Changes to a minibinder against ribosomal silencing factor RsfS

The target was ribosomal silencing factor RsfS from Verrucomicrobiota, possibly a single domain of it.

Target sequence: MKKPSGLALAKLCREISLDKKALNPVIIDLRNIASMTDYFVIVSAQSEPQLKAIANALEKTLKDDHGVRPIATDGFPASQWIVVDYGDVLVHIFHETKRKMYALEELWGDAPVIA

Starting binder sequence: MGENFTLEEYAELFAERVEEAEELAETGDEEEYREAVNEFKWLYYAFLIELAKTGDEELKEEFAELVEAAREFLAKHRARLRRQ

Here is the predicted structure of the unmutated complex.
């Protein structure tokens, strides 16, 4: 049984996030730019409970259905930002009012975006 | 990564990375130039993570000029980086 990784994992993270009503998901392809990770998945939430619900759904669904666990999950509650680190995929969950402040999409604006 | 730097340390590191990238942009070594800008991006990402940990909105405002300078630098180089 082959666990999803790379783009397949990034797309699963986007799908699971959308099932929890995440907004404006993007996948950024970092394979030709950075060495830290291969993909960012960035989504917005409209409340702190939803932000946590998205992170929990990622962990539960990927673990239960695909046997995939994160290396780490880091939460920054005061900044309403959660990072779920799967190694070759980093999932960024922001409250919608904070996403533009950190502007990760601008930071890697030279990288391909996968629709 | 052990990049827990003070605000002043980040400002110095940003200045060094900007200087390096601007010099390489003039020398024409595209690979080294792109690497220098990419290192700046990861340095800035590490800074944003540290900033997010504080939760202090007044402290975030103290960093506003550094954030703006970083965004202006990235905007300046974005078109060249996208040309591959």
């Amino acid at each position: 049984m082959k666990k999803p990784s790379g783009l397949a994992l990034a797309k699963l993270c986007r799908e699971i996030s959308l099932d929890k009503k995440a907004l404006n998901p993007v996948i950024i392809d970092l394979r030709n730019i950075a060495s830290m990770t291969d993909y960012f998945v960035i989504v917005s939430a409209q409340s702190e409970p939803q932000l946590k619900a998205i992170a929990n759904a990622l962990e539960k669904t990927l673990k239960d259905d695909h046997g995939v666990r994160p290396i780490a999950t880091d939460g920054f509650p005061a900044s309403q930002w959660i990072v779920v680190d799967y190694g070759d995929v980093l999932v960024h969950i922001f409250h919608e009012t904070k996403r533009k402040m950190y502007a990760l999409e601008e930071l890697w604006g030279d990288a391909p975006v996968i629709a | 990564m052990g990049e827990n730097f003070t605000l002043e340390e980040y400002a110095e590191l940003f200045a060094e990375r900007v200087e390096e990238a601007e010099e390489l942009a003039e020398t024409g070594d595209e690979e080294e130039y792109r690497e220098a800008v990419n290192e700046f991006k990861w340095l800035y990402y590490a800074f944003l993570i540290e900033l997010a940990k504080t939760g202090d909105e007044e402290l975030k405002e103290e960093f506003a000029e550094l954030v703006e300078a970083a965004r202006e630098f990235l905007a300046k180089h974005r078109a060249r980086l996208r040309r591959q």

All structures and outcomes here were computed by comparing modelled complexes, and none was measured.

Design 1. The change was K41H, in the binder's second helix. K41 lay against the target's L107 and W108 and formed a salt bridge with its D110. The predicted grip on the target loosened sharply, and the starting sequence remained the working design. The variant could not be placed reliably. Histidine, shorter and mostly uncharged, probably could not sustain the bridge.

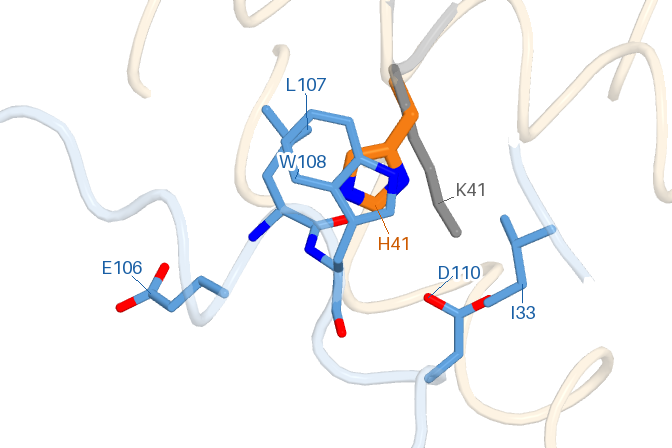
K41H laid onto the earlier design's pose near target L107, W108 and D110, with the old side chain gray, the new one orange and target residues blue. Dashes in these pictures mark polar contacts in a single prediction; a bond that most other predictions lack is treated as absent in the text.

Design 2. K41Y/R78K changed the same lysine along with R78 in the third helix, which hydrogen-bonded to the backbone of target E106 and touched G109. The modelled association deteriorated greatly, and the pair was dropped. Again no dependable pose emerged. Losing the charge at 41 was a plausible cause, though R78K may have contributed.

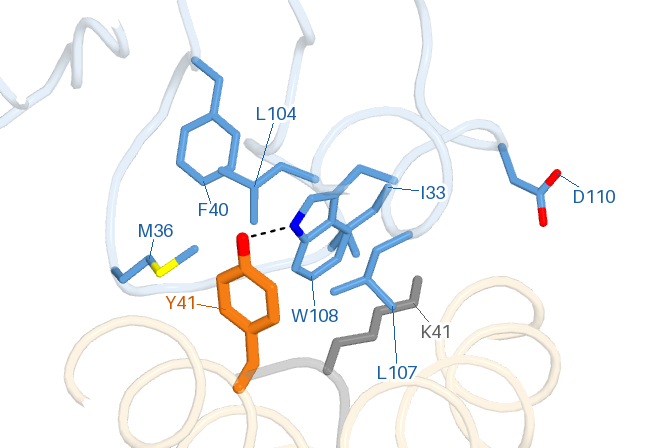
K41Y with target L107, W108 and D110.

Design 3. A52F/L81H replaced a second-helix alanine nestled among target F76, W81 and Y102, its backbone hydrogen-bonded to S79, and a third-helix leucine resting against target D110. The predicted call was much worse, and neither change was kept. The binder's position was uncertain. A phenyl ring may have been too large for the aromatic cluster, but L81H was not tested separately.

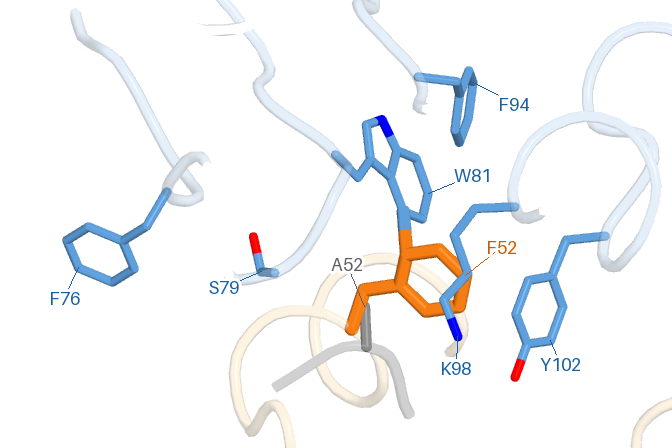
A52F with target F76, S79, W81 and Y102.

Design 4. A52V/R82T changed that alanine and R82, near the end of the third helix, which hydrogen-bonded to the backbone of target G109 and touched D110. The computed grip weakened greatly, so the working design stood. No convincing complex formed in the model. Valine may have crowded the alanine's site, or threonine may have been too short to reach G109.

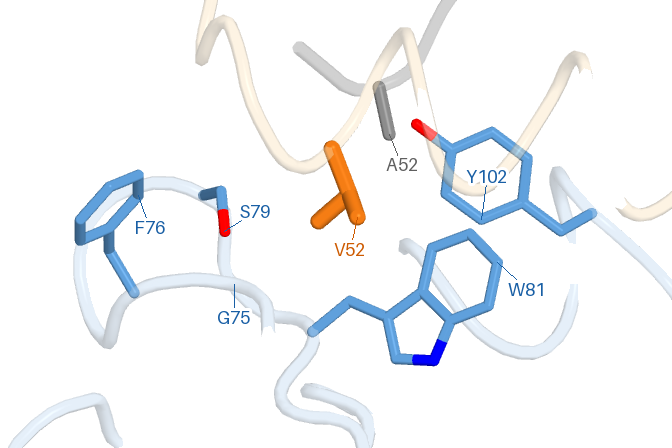
A52V with target F76, S79, W81 and Y102.

Design 5. A46F/I49M altered two second-helix positions. A46 had no consistent target contact, while I49 lay against target F76 and W81. The predicted association improved, and this became the working design. F46 reached target M36, and M49 lay along D74, W81 and V83. Binder K53 gained a salt bridge to target D74, while A52 lost touch with F76 and W81. In the third helix, R78 took over a salt bridge to target E106 from R71. Wider hydrophobic coverage likely helped, though the credit could not be divided.

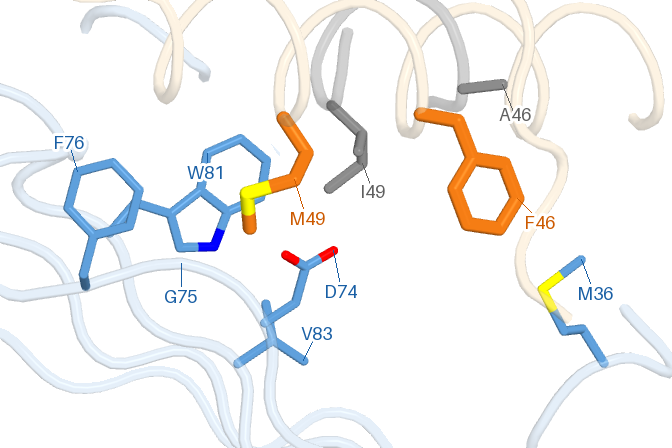
I49M and A46F with target M36, D74, F76, W81 and V83.

Design 6. M49Y replaced the methionine lying along target D74, W81 and V83. The predicted call was worse, and M49 stayed. Tyrosine kept those neighbours and added hydrogen bonds to D74 and to the backbones of D74 and G75, while binder K53 lost contact with target F76. The added bonds did not explain the decline; perhaps a rigid ring fitted less well than a flexible chain.

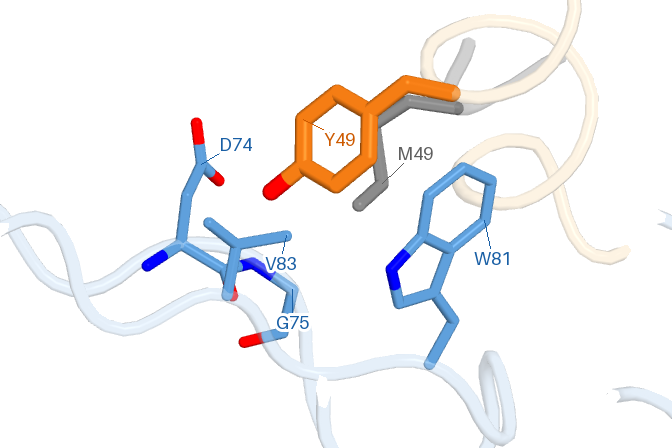
M49Y with target D74, G75, W81 and V83.

Design 7. R78M replaced the arginine that now touched target E106 and formed a salt bridge with it. The modelled grip tightened, and M78 joined the working design. Methionine settled against target G109 and D110, and binder R71 regained its bridge to E106. This may have divided the work better, with one arginine serving the glutamate and an uncharged chain covering the neighbouring loop.

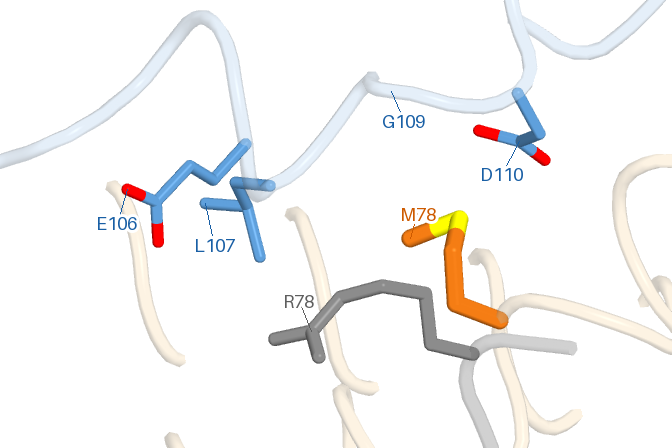
R78M with target E106, G109 and D110.

Design 8. K41M/L81R changed both the lysine bridging to target D110 and the leucine resting against that aspartate. The predicted association deteriorated markedly, and both changes were discarded. M41 still touched target L107 and W108 but lost the bridge, while R81 made one of its own. Binder M78 left the target's G109 and D110, and R82 lost its hydrogen bond to G109. A charge supplied from 81 apparently could not make up for these losses.

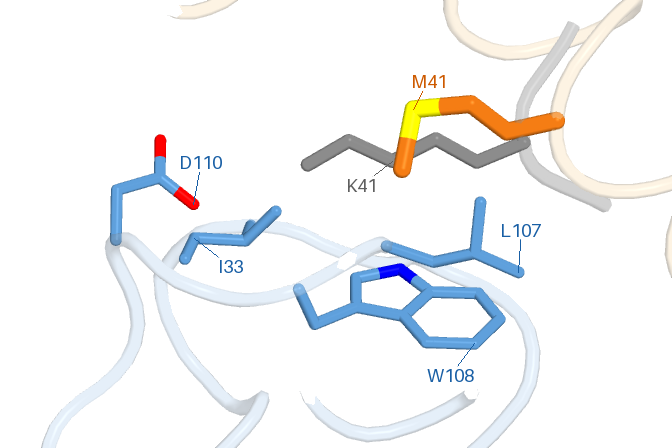
K41M with target L107, W108 and D110.

Design 9. N38Y/K41M paired the same lysine change with one at N38, a second-helix residue that only grazed target I33, A34, S35 and W108. The computed call was much worse, and the working design stood. Y38 touched target I33, but M41 kept only W108, and binder M78 and L81 lost their contacts with the target's G109–D110 loop. This again suggested a need for charge at 41, without isolating it.

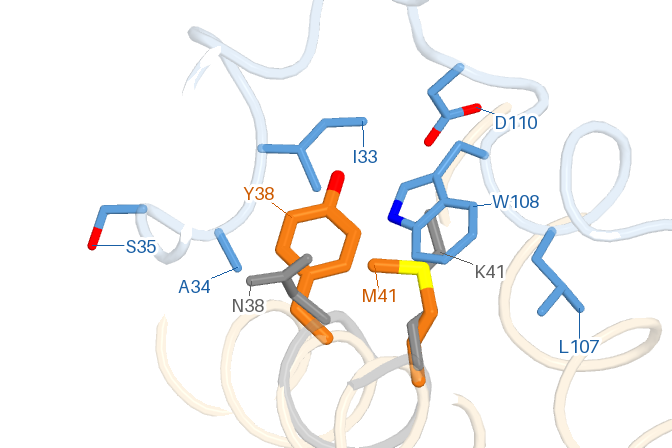
K41M and N38Y with target I33, L107, W108 and D110.

Design 10. N38H changed that lightly engaged asparagine alone. The predicted grip loosened, and N38 was retained. Histidine touched target I33, but binder M78 and R82 lost interactions with target G109, and L81 lost D110. A ring here may have nudged the third helix away from that loop.

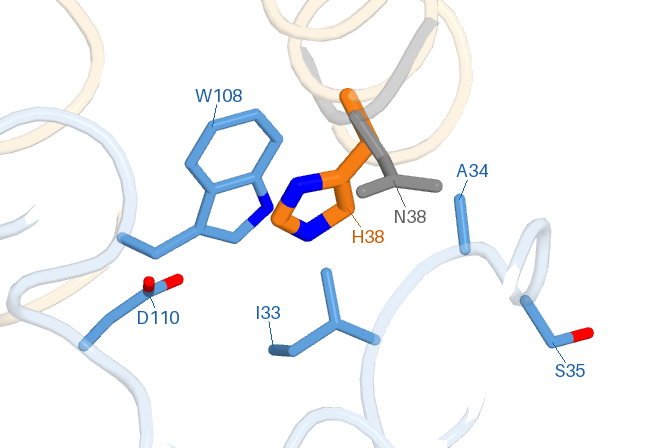
N38H with target I33, A34, S35 and W108.

Design 11. V18A/M49F changed a first-helix valine with no regular target contact and the methionine beside target D74, W81 and V83. The modelled association deteriorated, and the pair was set aside. A18 made no steady contact, while F49 kept the methionine's neighbours and added G75. Farther off, binder R71 lost its bridge to target E106, and M78 moved from G109 and D110 to L107. The ring may have shifted the binder, although an internal effect of V18A was possible.

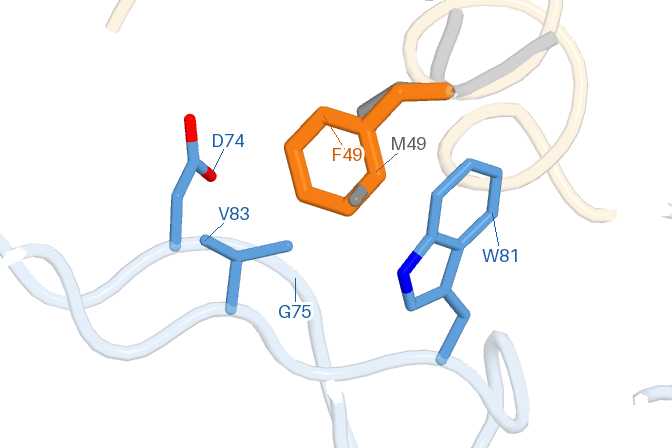
M49F with target D74, G75, W81 and V83.

Design 12. F46I/L81I replaced the residues touching target M36 and D110, respectively. The predicted call was worse, and neither was adopted. I46 no longer held M36, and I81 only brushed D110. Binder R71 lost its salt bridge, and M78 and R82 lost interactions with target G109. Isoleucine probably lacked the reach at one or both sites.

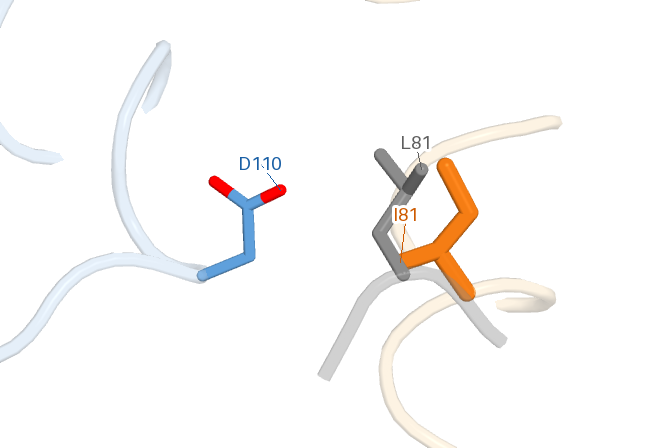
L81I with target D110.

Design 13. L81V shortened the leucine against target D110, with no other change. The computed grip slackened, so L81 remained. Valine still touched D110, but binder M78 lost contact with target G109, and R82 lost its hydrogen bond there. Leucine's shape seemed to help seat its neighbours on the loop.

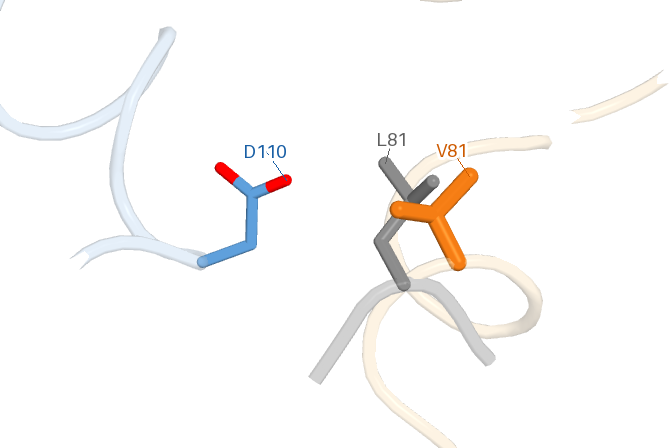
L81V with target D110.

Design 14. F46L/L81Y revisited the binder's contacts with target M36 and D110. The predicted association deteriorated steeply, and the working design was unchanged. L46 fell short of M36. Y81 touched D110, but binder R82 lost both G109 and D110. Too little reach at 46 and a poor shape at 81 could each have contributed.

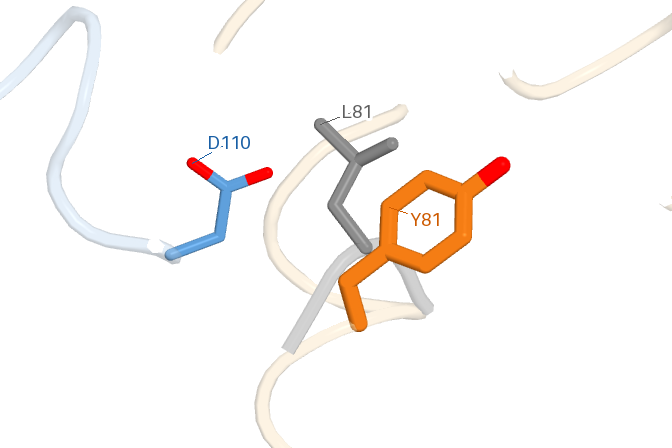
L81Y with target D110.

Design 15. K41R/L66D changed the lysine engaging target L107, W108 and D110, and a third-helix leucine with no lasting target contact. The predicted call was better, and both changes entered the working design. R41 preserved the lysine's contacts and salt bridge and added a hydrogen bond to the backbone of L107. D66 stayed clear of the interface. Arginine's extra hydrogen-bond donors offered the likelier explanation, though the two changes were not separated.

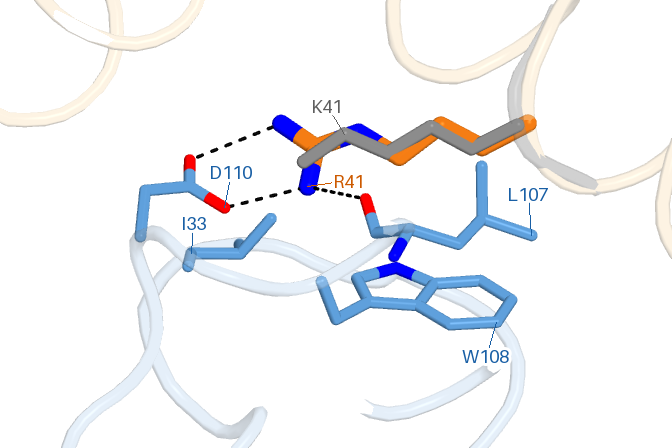
K41R with target L107, W108 and D110.

Design 16. F40R/R71E replaced a second-helix phenylalanine that just skimmed target L107 and the arginine bridging to target E106. The modelled grip loosened drastically, and neither change was carried forward. Neither new residue made steady target contact. Reversing the charge at 71 removed the bridge and probably repelled E106, while F40R may also have disturbed the binder's own packing.

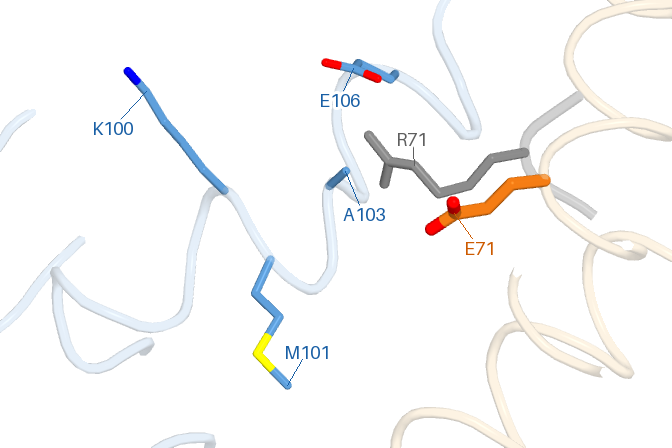
R71E with target M101, A103 and E106.

Design 17. M49F, this time alone, replaced the methionine against target D74, W81 and V83. The predicted association deteriorated, and M49 was kept. The ring again added target G75, while binder W42 lost target A34, M78 lost G109 and L81 lost D110. Phenylalanine was thus unfavorable even without V18A, possibly because its stiff bulk displaced distant contacts.

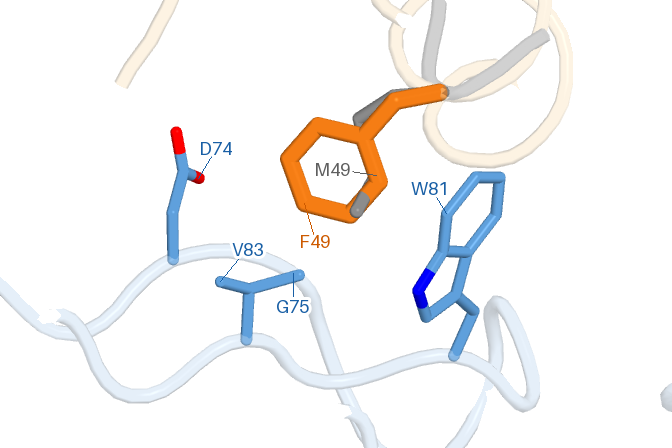
M49F with target D74, G75, W81 and V83.

Design 18. R41Y/M78R changed the arginine engaging target L107, W108 and D110, and the methionine covering target G109 and D110. The computed call was much worse, and the pair was dropped. Y41 kept the contacts with L107 and W108, including the hydrogen bond, but had no salt bridge. R78 bonded to the backbone of target E106 and touched D110, while binder L81 and R82 lost interactions with the loop. The lost charge at 41 and the reversal of R78M probably both counted.

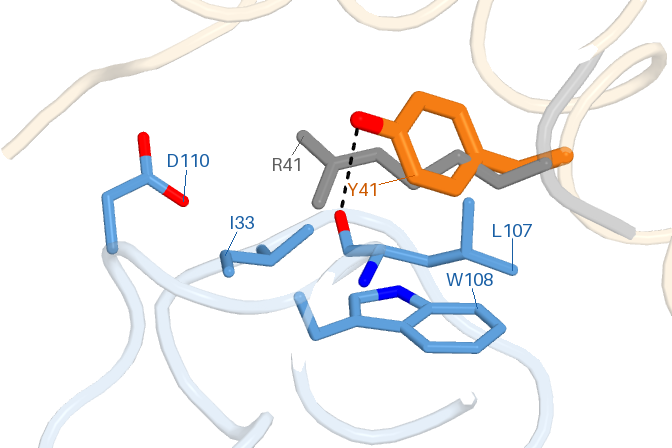
R41Y with target L107, W108 and D110.

Design 19. L48V/M78K changed a second-helix leucine lying against target W81 and Y102, and the methionine on target G109 and D110. The predicted grip loosened greatly, and neither change was kept. V48 still touched both rings, K78 retained only G109, and binder W42 lost target A34. These modest differences did not account for so large a decline, though valine's shorter reach and poorer fit to a helix may have mattered.

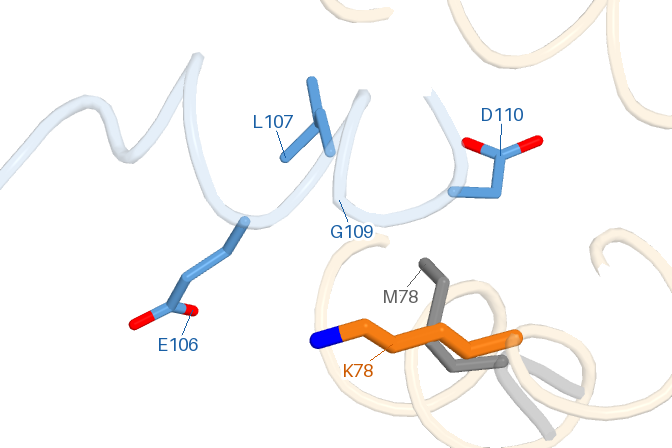
M78K with target E106, G109 and D110.

The best overall was design 15, carrying K41R/A46F/I49M/L66D/R78M. It had a confidently modelled interface and was predicted to bind far better than the start.

Final binder sequence: MGENFTLEEYAELFAERVEEAEELAETGDEEEYREAVNEFRWLYYFFLMELAKTGDEELKEEFAEDVEAAREFLAKHMARLRRQ

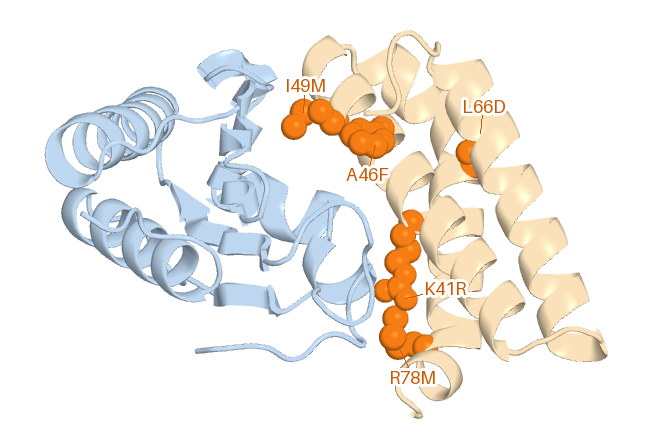
The whole final complex, with the target pale blue, the binder pale orange and side chains that differ from the start as orange spheres.

The predictions favored a second helix that covered the target's hydrophobic face. Binder W42 and Y45 lay over target M36, F40, W81, L104 and W108, and Y44 and the third helix's L74 met target L107, though none of these four was varied. At 49, flexible methionine was preferred to either aromatic tried. The better designs also had phenylalanine at 46 reaching target M36, leucine at 48 and a small alanine at 52, although these were only tested in paired changes.

Around that face, the predictions favored positive residues opposite the target's acids: R41 for D110, R71 for E106 and the unvaried K53 for D74. The target's G109–D110 loop was best served by methionine at 78, leucine at 81 and arginine at 82. They argued against removing the charge at 41, reversing it at 71, placing rings at 38 or 49, or replacing L81. An added local contact often came with losses along that loop and a weaker predicted complex.